Client: My starting design is a nanobody against Immunity protein 41 from Ruminococcus.

Target sequence: MDIEEAKLILSDNFNVKGNTLIGIMHEYSRFPKVEFWQAYESIECLAKNKIFSRELAEQVSYCYHNFLKGCLYHFAGGDEYSLDDMPDNFDAYIERLEYIQLYFFRGFDKELDDDMFELERYG

Nanobody sequence: QVQLVESGGGLVQAGGSLRLSCGASGTTFSLTIMGWYRQASGKQRELVASISIYGRTNYADSVKGRFTISRDNAKNTVYLQMNSLKPEDTAVYYCKALDLGGTIIKSYWGQGTQVTVSS

Modelled complex:
Amino acid sequence: MDIEEAKLILSDNFNVKGNTLIGIMHEYSRFPKVEFWQAYESIECLAKNKIFSRELAEQVSYCYHNFLKGCLYHFAGGDEYSLDDMPDNFDAYIERLEYIQLYFFRGFDKELDDDMFELERYG
Amino acid sequence: QVQLVESGGGLVQAGGSLRLSCGASGTTFSLTIMGWYRQASGKQRELVASISIYGRTNYADSVKGRFTISRDNAKNTVYLQMNSLKPEDTAVYYCKALDLGGTIIKSYWGQGTQVTVSS
Repeated sequence: MDIEEAKLILSDNFNVKGNTLIGIMHEYSRFPKVEFWQAYESIECLAKNKIFSRELAEQVSYCYHNFLKGCLYHFAGGDEYSLDDMPDNFDAYIERLEYIQLYFFRGFDKELDDDMFELERYG
Repeated sequence: QVQLVESGGGLVQAGGSLRLSCGASGTTFSLTIMGWYRQASGKQRELVASISIYGRTNYADSVKGRFTISRDNAKNTVYLQMNSLKPEDTAVYYCKALDLGGTIIKSYWGQGTQVTVSS
């Protein structure tokens, strides 16, 4: 994934397009694993290349906060809001997205430590 | 300066148990992801277990059900309880810290402790 592709994924997600993580959660009430990893990898791409702006920071923050709220409303909303395909380990996804957001804001001195984390990408 | 000090290694018979400890200093331990890795002679270093800042654990398939990682944030210490040890568990065991509390994200390694499991 290159920088321009990463920016497009984040911008489309921010605009709630129907093929994005937040778009699918909002429009189709489903936990979209593929689109989760696309959003994750877009943030990772920006972090690896040390690309930062206020516009991108807003989009990264939007992604994390709305993903978290979708998971929260699934449990708090009762029968009126629920996500299809919610994994038992959804909290592992929340932690992964939190960590890549921190990498984006702070930077890092080496490669990401994927082997320390439970989730397999696109698995 | 970050320091990780492993202890608890040694020689043990197959079927036995050991408890490894790793004391950390120089990190914000409550914001540090901790892991245990091992390296057998002539092999690549591999993850054994990790524990997140929220206590979520992850284990290599080869140790599931036998090893337990835990943390004590009050003591800045991570533990690896190793039960039902096999000769295949013989390795140098390393503590790793991924410090999320610094101005830049960094990881650190301990010097390692030898575990030898005899048949």

How does it sit?

Consultant: Every structure and outcome here is a model's prediction, with no laboratory measurement behind it. Numbering runs sequentially along each chain, without an antibody scheme.

The nanobody covers helices and loops toward the target's C-terminus. In CDR2, Ser52, Tyr54 and Arg56 meet the target's acidic Asp91, Glu95, Glu98 and Glu118. CDR3 lies along the target's Tyr99, Leu102 and Tyr103 and hydrogen-bonds to the stretch from Arg106 to Asp109. The binder's Tyr37, Leu47 and Ser50 gather around target Asp115 and Met116. This design is our first baseline.

Client: What does Arg56Lys do?

Consultant: It is predicted to bind worse. Lysine keeps the salt bridges to target Asp91 and Glu118 but stops touching Glu95, and the binder's Tyr54 loses packing too. Arginine's broad, flat tip probably suits this acidic cluster better.

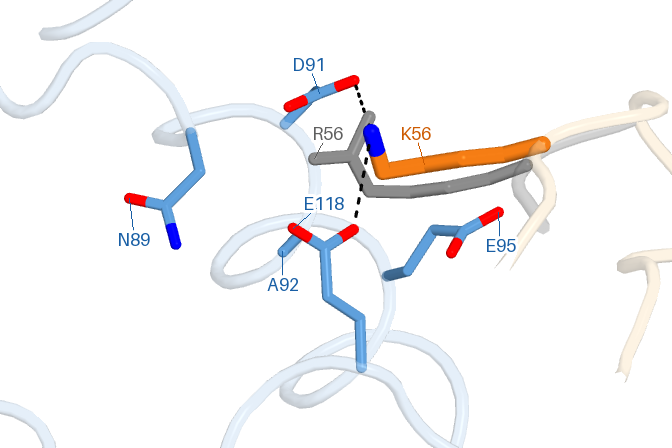
Arg56Lys near target Asp91, Glu95 and Glu118, with the old side chain gray, the new one orange and target residues blue. These views use one predicted model apiece and draw its polar contacts as dashes; some don't hold up in repeat predictions, and the text doesn't count them.

Client: And Gly35Val+Asn58Phe?

Consultant: Predicted binding is improved, and this mutant becomes the baseline. Valine rests against target Met116, which glycine hardly reached. Phenylalanine trades asparagine's hydrogen bond to the target backbone for packing across Met116, Phe117 and Glu118. Both plausibly help bury the methionine, though their shares cannot be separated.

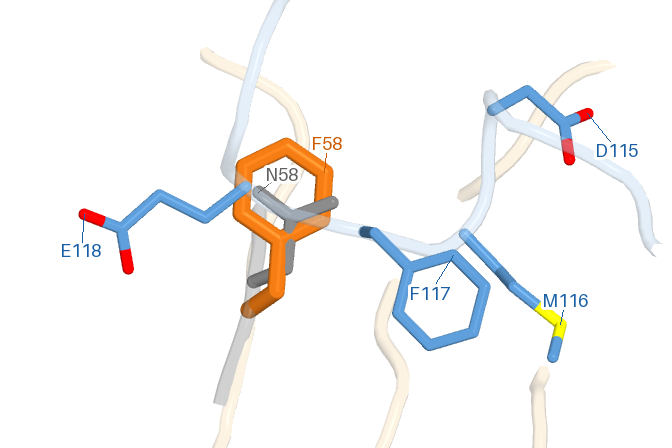
Asn58Phe beside target Met116, Phe117 and Glu118.

Client: What about Phe58Ile?

Consultant: That is a predicted loss. Isoleucine still meets target Phe117 and Glu118 but misses Met116, suggesting that a hydrophobic side chain here also needs the right shape and reach.

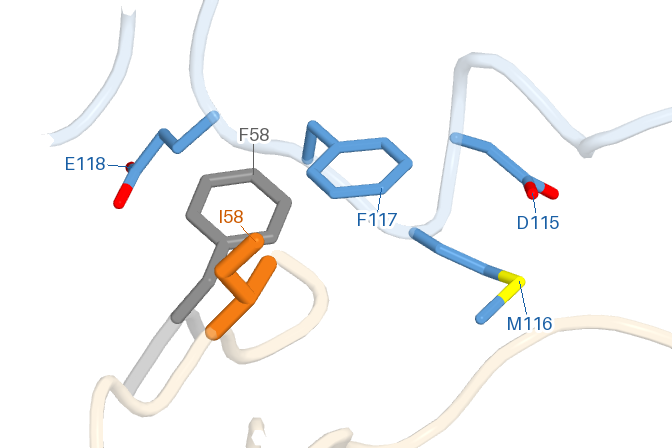
Phe58Ile with target Met116, Phe117 and Glu118.

Client: How does Ile105Leu fare in CDR3?

Consultant: Predicted binding is reduced. Leucine keeps isoleucine's contacts and even adds target Arg106. However, the binder's Ser107 loses its backbone hydrogen bond to target Asp109, and Phe58 slips off target Met116. Moving the side chain's branch may shift the fit.

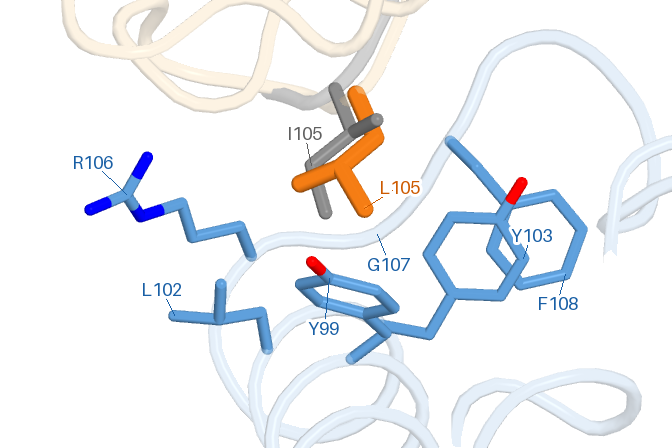
Ile105Leu among target Leu102, Tyr103, Arg106 and Phe108.

Client: And Ile105Val?

Consultant: Predicted binding is essentially unchanged, so isoleucine stays. Valine retains the packing against target Leu102, Tyr103 and Phe108 and the backbone bonds to Gly107 and Asp109. Both residues branch at the beta carbon, which favors an extended backbone and may explain why valine substitutes better than leucine.

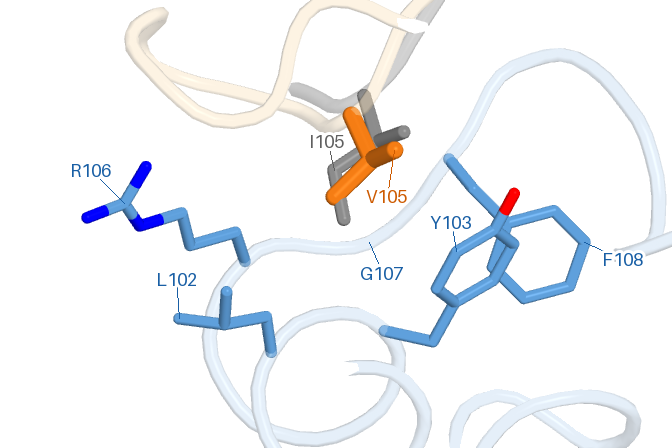
Ile105Val among target Leu102, Tyr103 and Phe108.

Client: What happens with Leu98Tyr+Thr103Trp?

Consultant: The pair is predicted to bind far worse. Tyrosine presses on target Leu112 and Met116, which leucine only grazed, while tryptophan, like threonine, just brushes target Arg106. The binder's Tyr37 loses its hydrogen bond to target Asp115. Added bulk may disturb the fit, but either swap could be responsible.

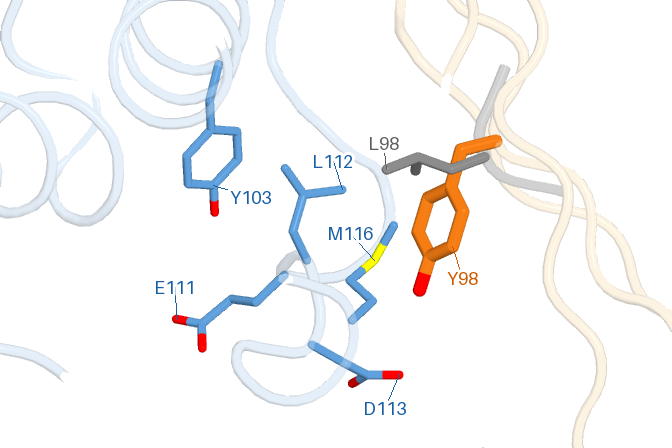
Leu98Tyr near target Leu112, Asp113 and Met116.

Client: What does Arg56Trp give?

Consultant: A large predicted loss, with no reliable placement on the target. Tryptophan cannot form arginine's salt bridges to target Asp91 and Glu118. Given the milder loss with lysine, positive charge seems important here.

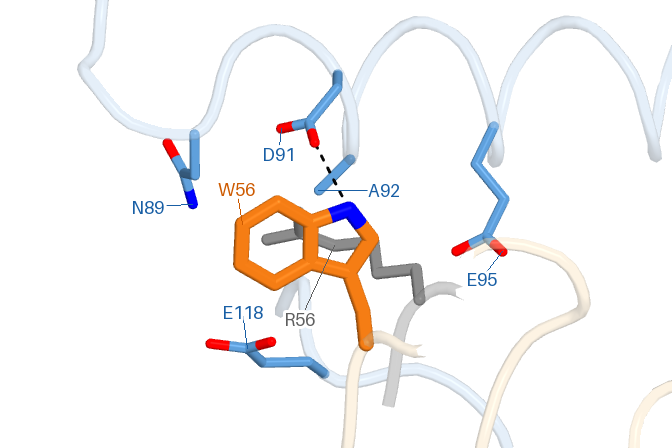
Arg56Trp near target Asp91, Glu95 and Glu118.

Client: How about Gly101Arg+Thr103Trp?

Consultant: Predicted binding is sharply reduced, and the model finds no convincing arrangement. Both original residues only skimmed target Arg106. Charge repulsion, crowding or lost glycine flexibility could each contribute.

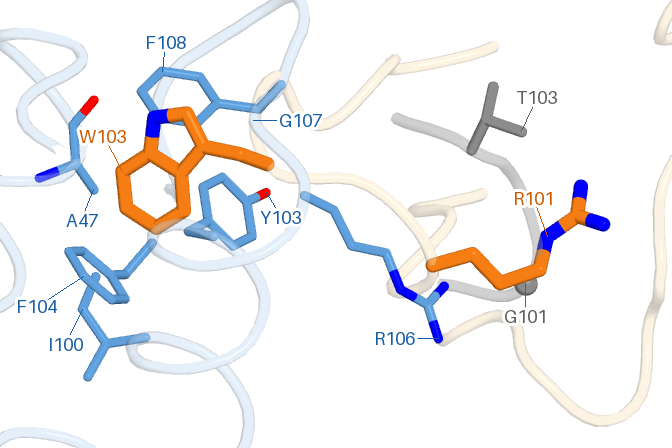
Gly101Arg+Thr103Trp laid onto the baseline's pose, near target Tyr103, Arg106 and Phe108.

Client: And Phe58Gln+Leu100Ile?

Consultant: This mutant is predicted to bind worse. Glutamine hydrogen-bonds to the backbone of target Phe117 and Glu118 but gives up Met116. Isoleucine keeps leucine's contacts with target Tyr99 and Arg106. Losing the methionine contact is a plausible cause, although neither swap is isolated.

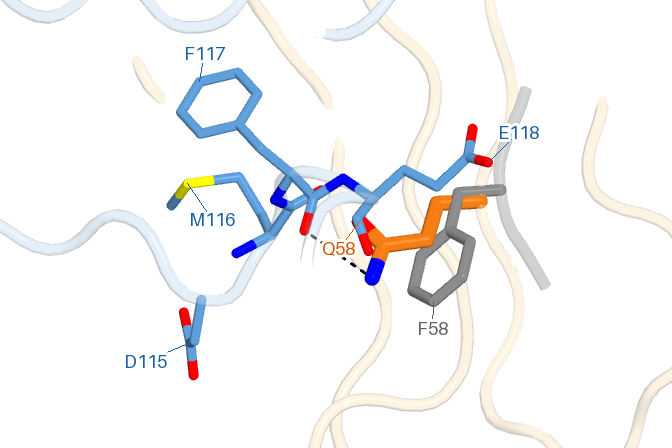
Phe58Gln beside target Met116, Phe117 and Glu118.

Client: What of Phe58Asn+Asp99Arg?

Consultant: The predicted loss is large, and the binding position becomes uncertain. The ring that covered target Met116 is gone, and the binder's Asp99 had no steady target contact. Since the starting design tolerated Asn58, the charge reversal is suspect, perhaps through an effect on CDR3's shape.

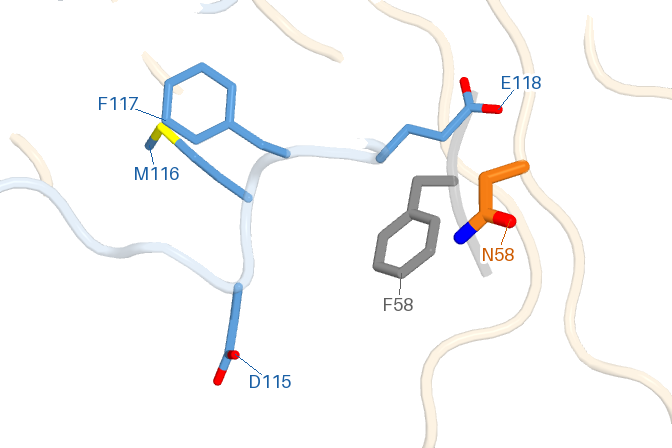
Phe58Asn with target Met116, Phe117 and Glu118.

Client: And Arg56Val+Ile105Tyr?

Consultant: It is predicted to bind much worse, with no dependable pose. Valine removes the charge that paired with target Asp91 and Glu118, while tyrosine puts a large ring where isoleucine fitted against target Tyr103 and Phe108. Either might be enough.

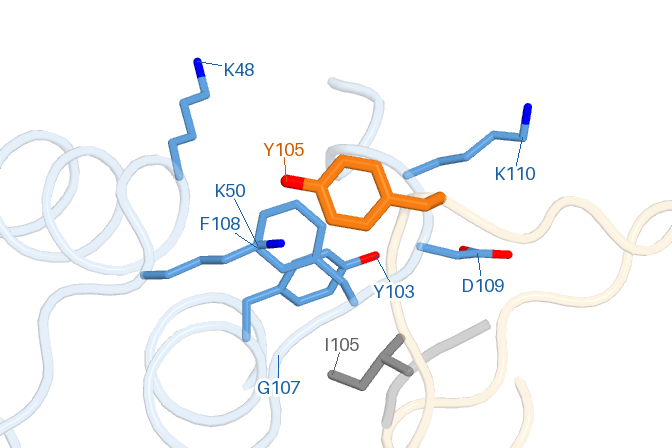
Ile105Tyr laid onto the baseline's pose, near target Tyr103, Phe108 and Asp109.

Client: What does Leu100Phe do?

Consultant: It brings a predicted gain and joins Val35 and Phe58 in the baseline. Leucine packed against target Tyr99, whereas phenylalanine also reaches Leu102 and Tyr103, keeping the backbone hydrogen bond to Arg106. The ring appears to cover this hydrophobic helix face more fully.

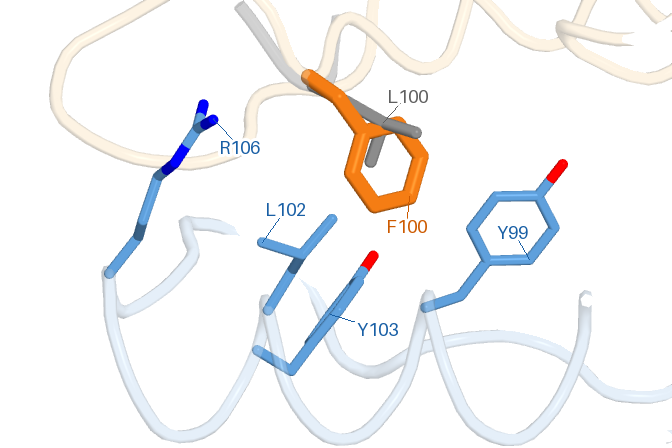
Leu100Phe against target Tyr99, Leu102, Tyr103 and Arg106.

Client: How does Tyr54Val compare?

Consultant: Predicted binding is reduced. Tyrosine lay against target Glu95 and Glu98 and hydrogen-bonded to the latter. Valine, shorter and lacking a hydroxyl, makes no lasting target contact. The binder's Phe100 also loses touch with target Tyr103.

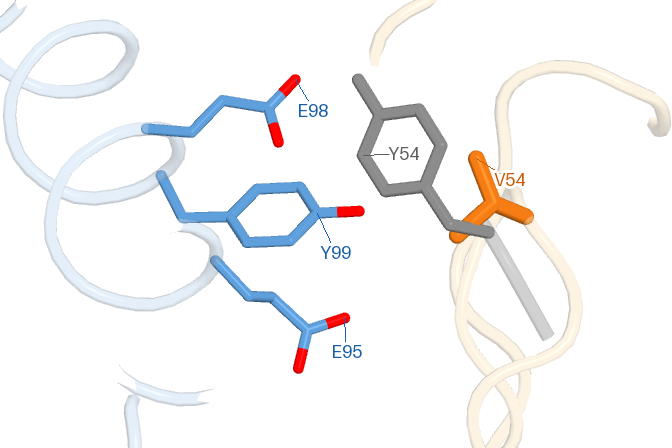
Tyr54Val near target Glu95, Glu98 and Tyr99.

Client: And Phe58Met?

Consultant: That mutant is predicted to bind far worse. Like isoleucine and glutamine, methionine keeps target Phe117 and Glu118 but misses Met116. A rigid ring seems to span them best, though the contacts don't explain why this loss is so large.

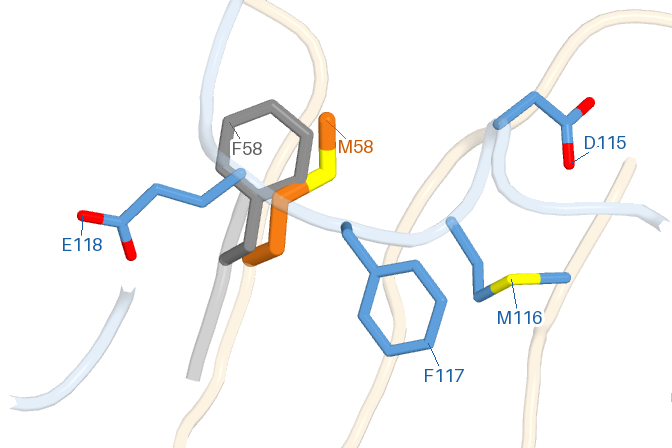
Phe58Met beside target Met116, Phe117 and Glu118.

Client: What about Gly101Ile+Ser107Asn?

Consultant: Predicted binding is greatly reduced, and no trustworthy pose emerges. Glycine sat at the edge of target Arg106, and serine made a backbone hydrogen bond to target Asp109. Asparagine could in principle keep that bond, so I suspect the loss of glycine, without being able to separate the two.

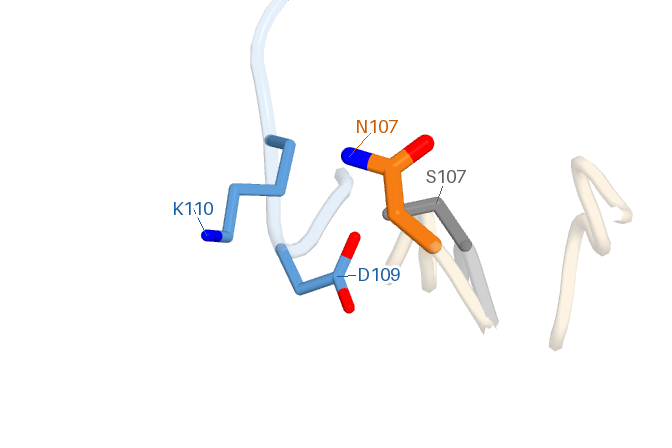
Ser107Asn laid onto the baseline's pose, near target Asp109 and Lys110.

Client: And Gly101Leu alone?

Consultant: It gives a large predicted loss. Leucine, like glycine, scarcely meets target Arg106, yet packing disappears elsewhere: the binder's Leu47, Ser50 and Ile104 lose it with target Asp115, Met116 and Phe108, respectively. Glycine may allow a CDR3 turn that larger residues resist, which fits all three replacements at this position.

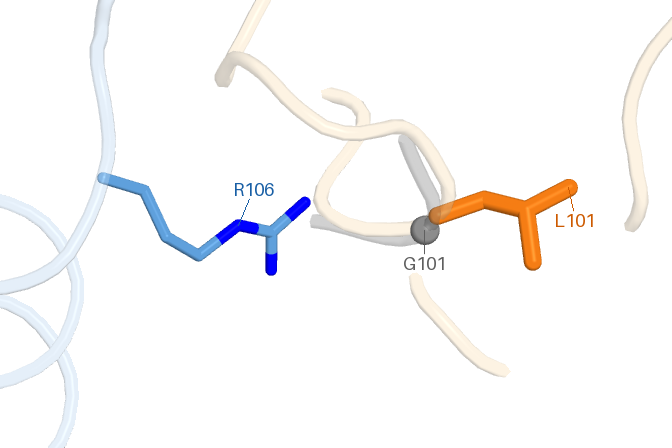
Gly101Leu next to target Arg106.

Client: How does Ser50Tyr+Ile105Leu do?

Consultant: It is predicted to bind much worse and has no well-defined placement. Serine sat against target Met116 and hydrogen-bonded to its backbone, where tyrosine may not fit. Ile105Leu alone cost less on an earlier baseline, so the tyrosine probably adds to the loss.

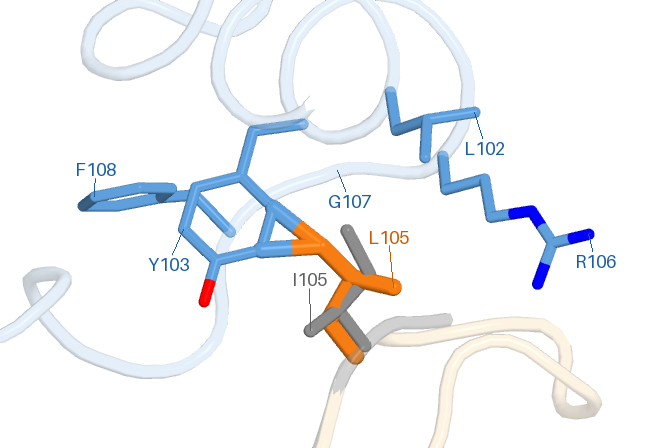
Ile105Leu with target Leu102, Tyr103 and Phe108.

Client: And Ser52Asp+Tyr54Arg?

Consultant: The predicted loss is large, with no credible pose to inspect. Aspartate puts a negative charge where serine hydrogen-bonded to target Glu95, which should repel. Arginine might suit the nearby glutamates, but it replaces the ring that packed on Glu95 and Glu98. Their separate effects are unknown.

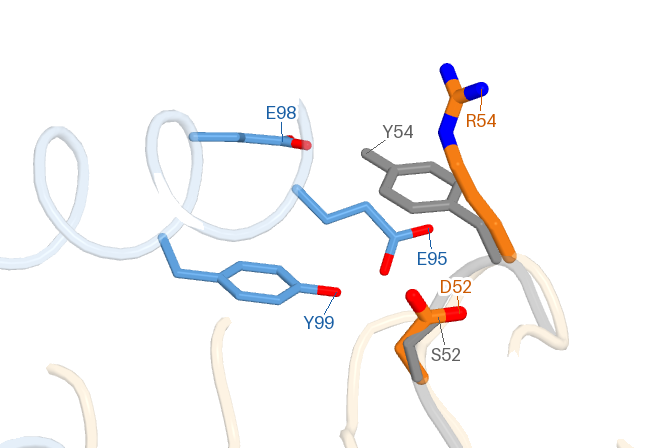
Ser52Asp+Tyr54Arg laid onto the baseline's pose, near target Glu95, Glu98 and Tyr99.

Client: Which design comes out best overall?

Consultant: The one carrying Gly35Val+Asn58Phe+Leu100Phe. It is predicted to bind far better than the starting design, and its interface is modelled with confidence.

Final sequence: QVQLVESGGGLVQAGGSLRLSCGASGTTFSLTIMVWYRQASGKQRELVASISIYGRTFYADSVKGRFTISRDNAKNTVYLQMNSLKPEDTAVYYCKALDFGGTIIKSYWGQGTQVTVSS

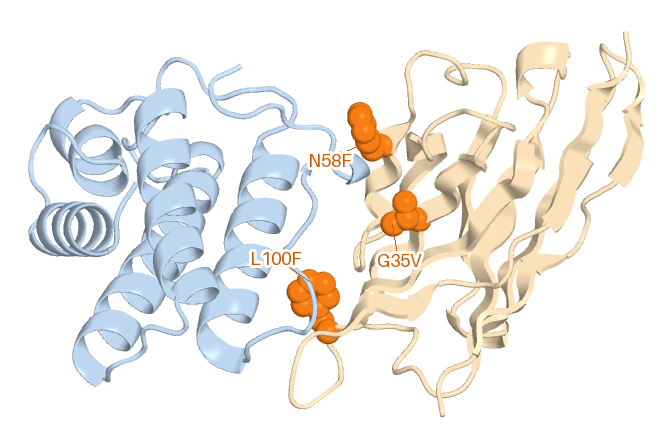
The whole final complex, with the target pale blue, the binder pale orange and side chains that differ from the start as orange spheres.

Client: So what does this target want from a binder?

Consultant: The predictions favor hydrophobic cover on two patches. Around target Met116 and Phe117, that means the binder's Val35 and Phe58, with a small Ser50 and a Tyr37 that hydrogen-bonds to target Asp115. On the target's Tyr99, Leu102 and Tyr103, it means an aromatic ring at binder position 100, with isoleucine or valine nearby at 105, whose backbone pairs with target Gly107 and Asp109.

Against the target's acidic cluster, they favor the binder's Arg56 for charge and breadth, Tyr54 for packing and hydrogen bonding, and a neutral donor such as Ser52. Within CDR3, they favor keeping Gly101 despite its minimal contact.

They disfavor replacing that glycine, removing the charge at binder position 56, or giving up the rings at 54 and 58. On weaker evidence from paired swaps, they also argue against bulk at binder positions 50, 98 and 103, an acid at 52 and a charge reversal at 99.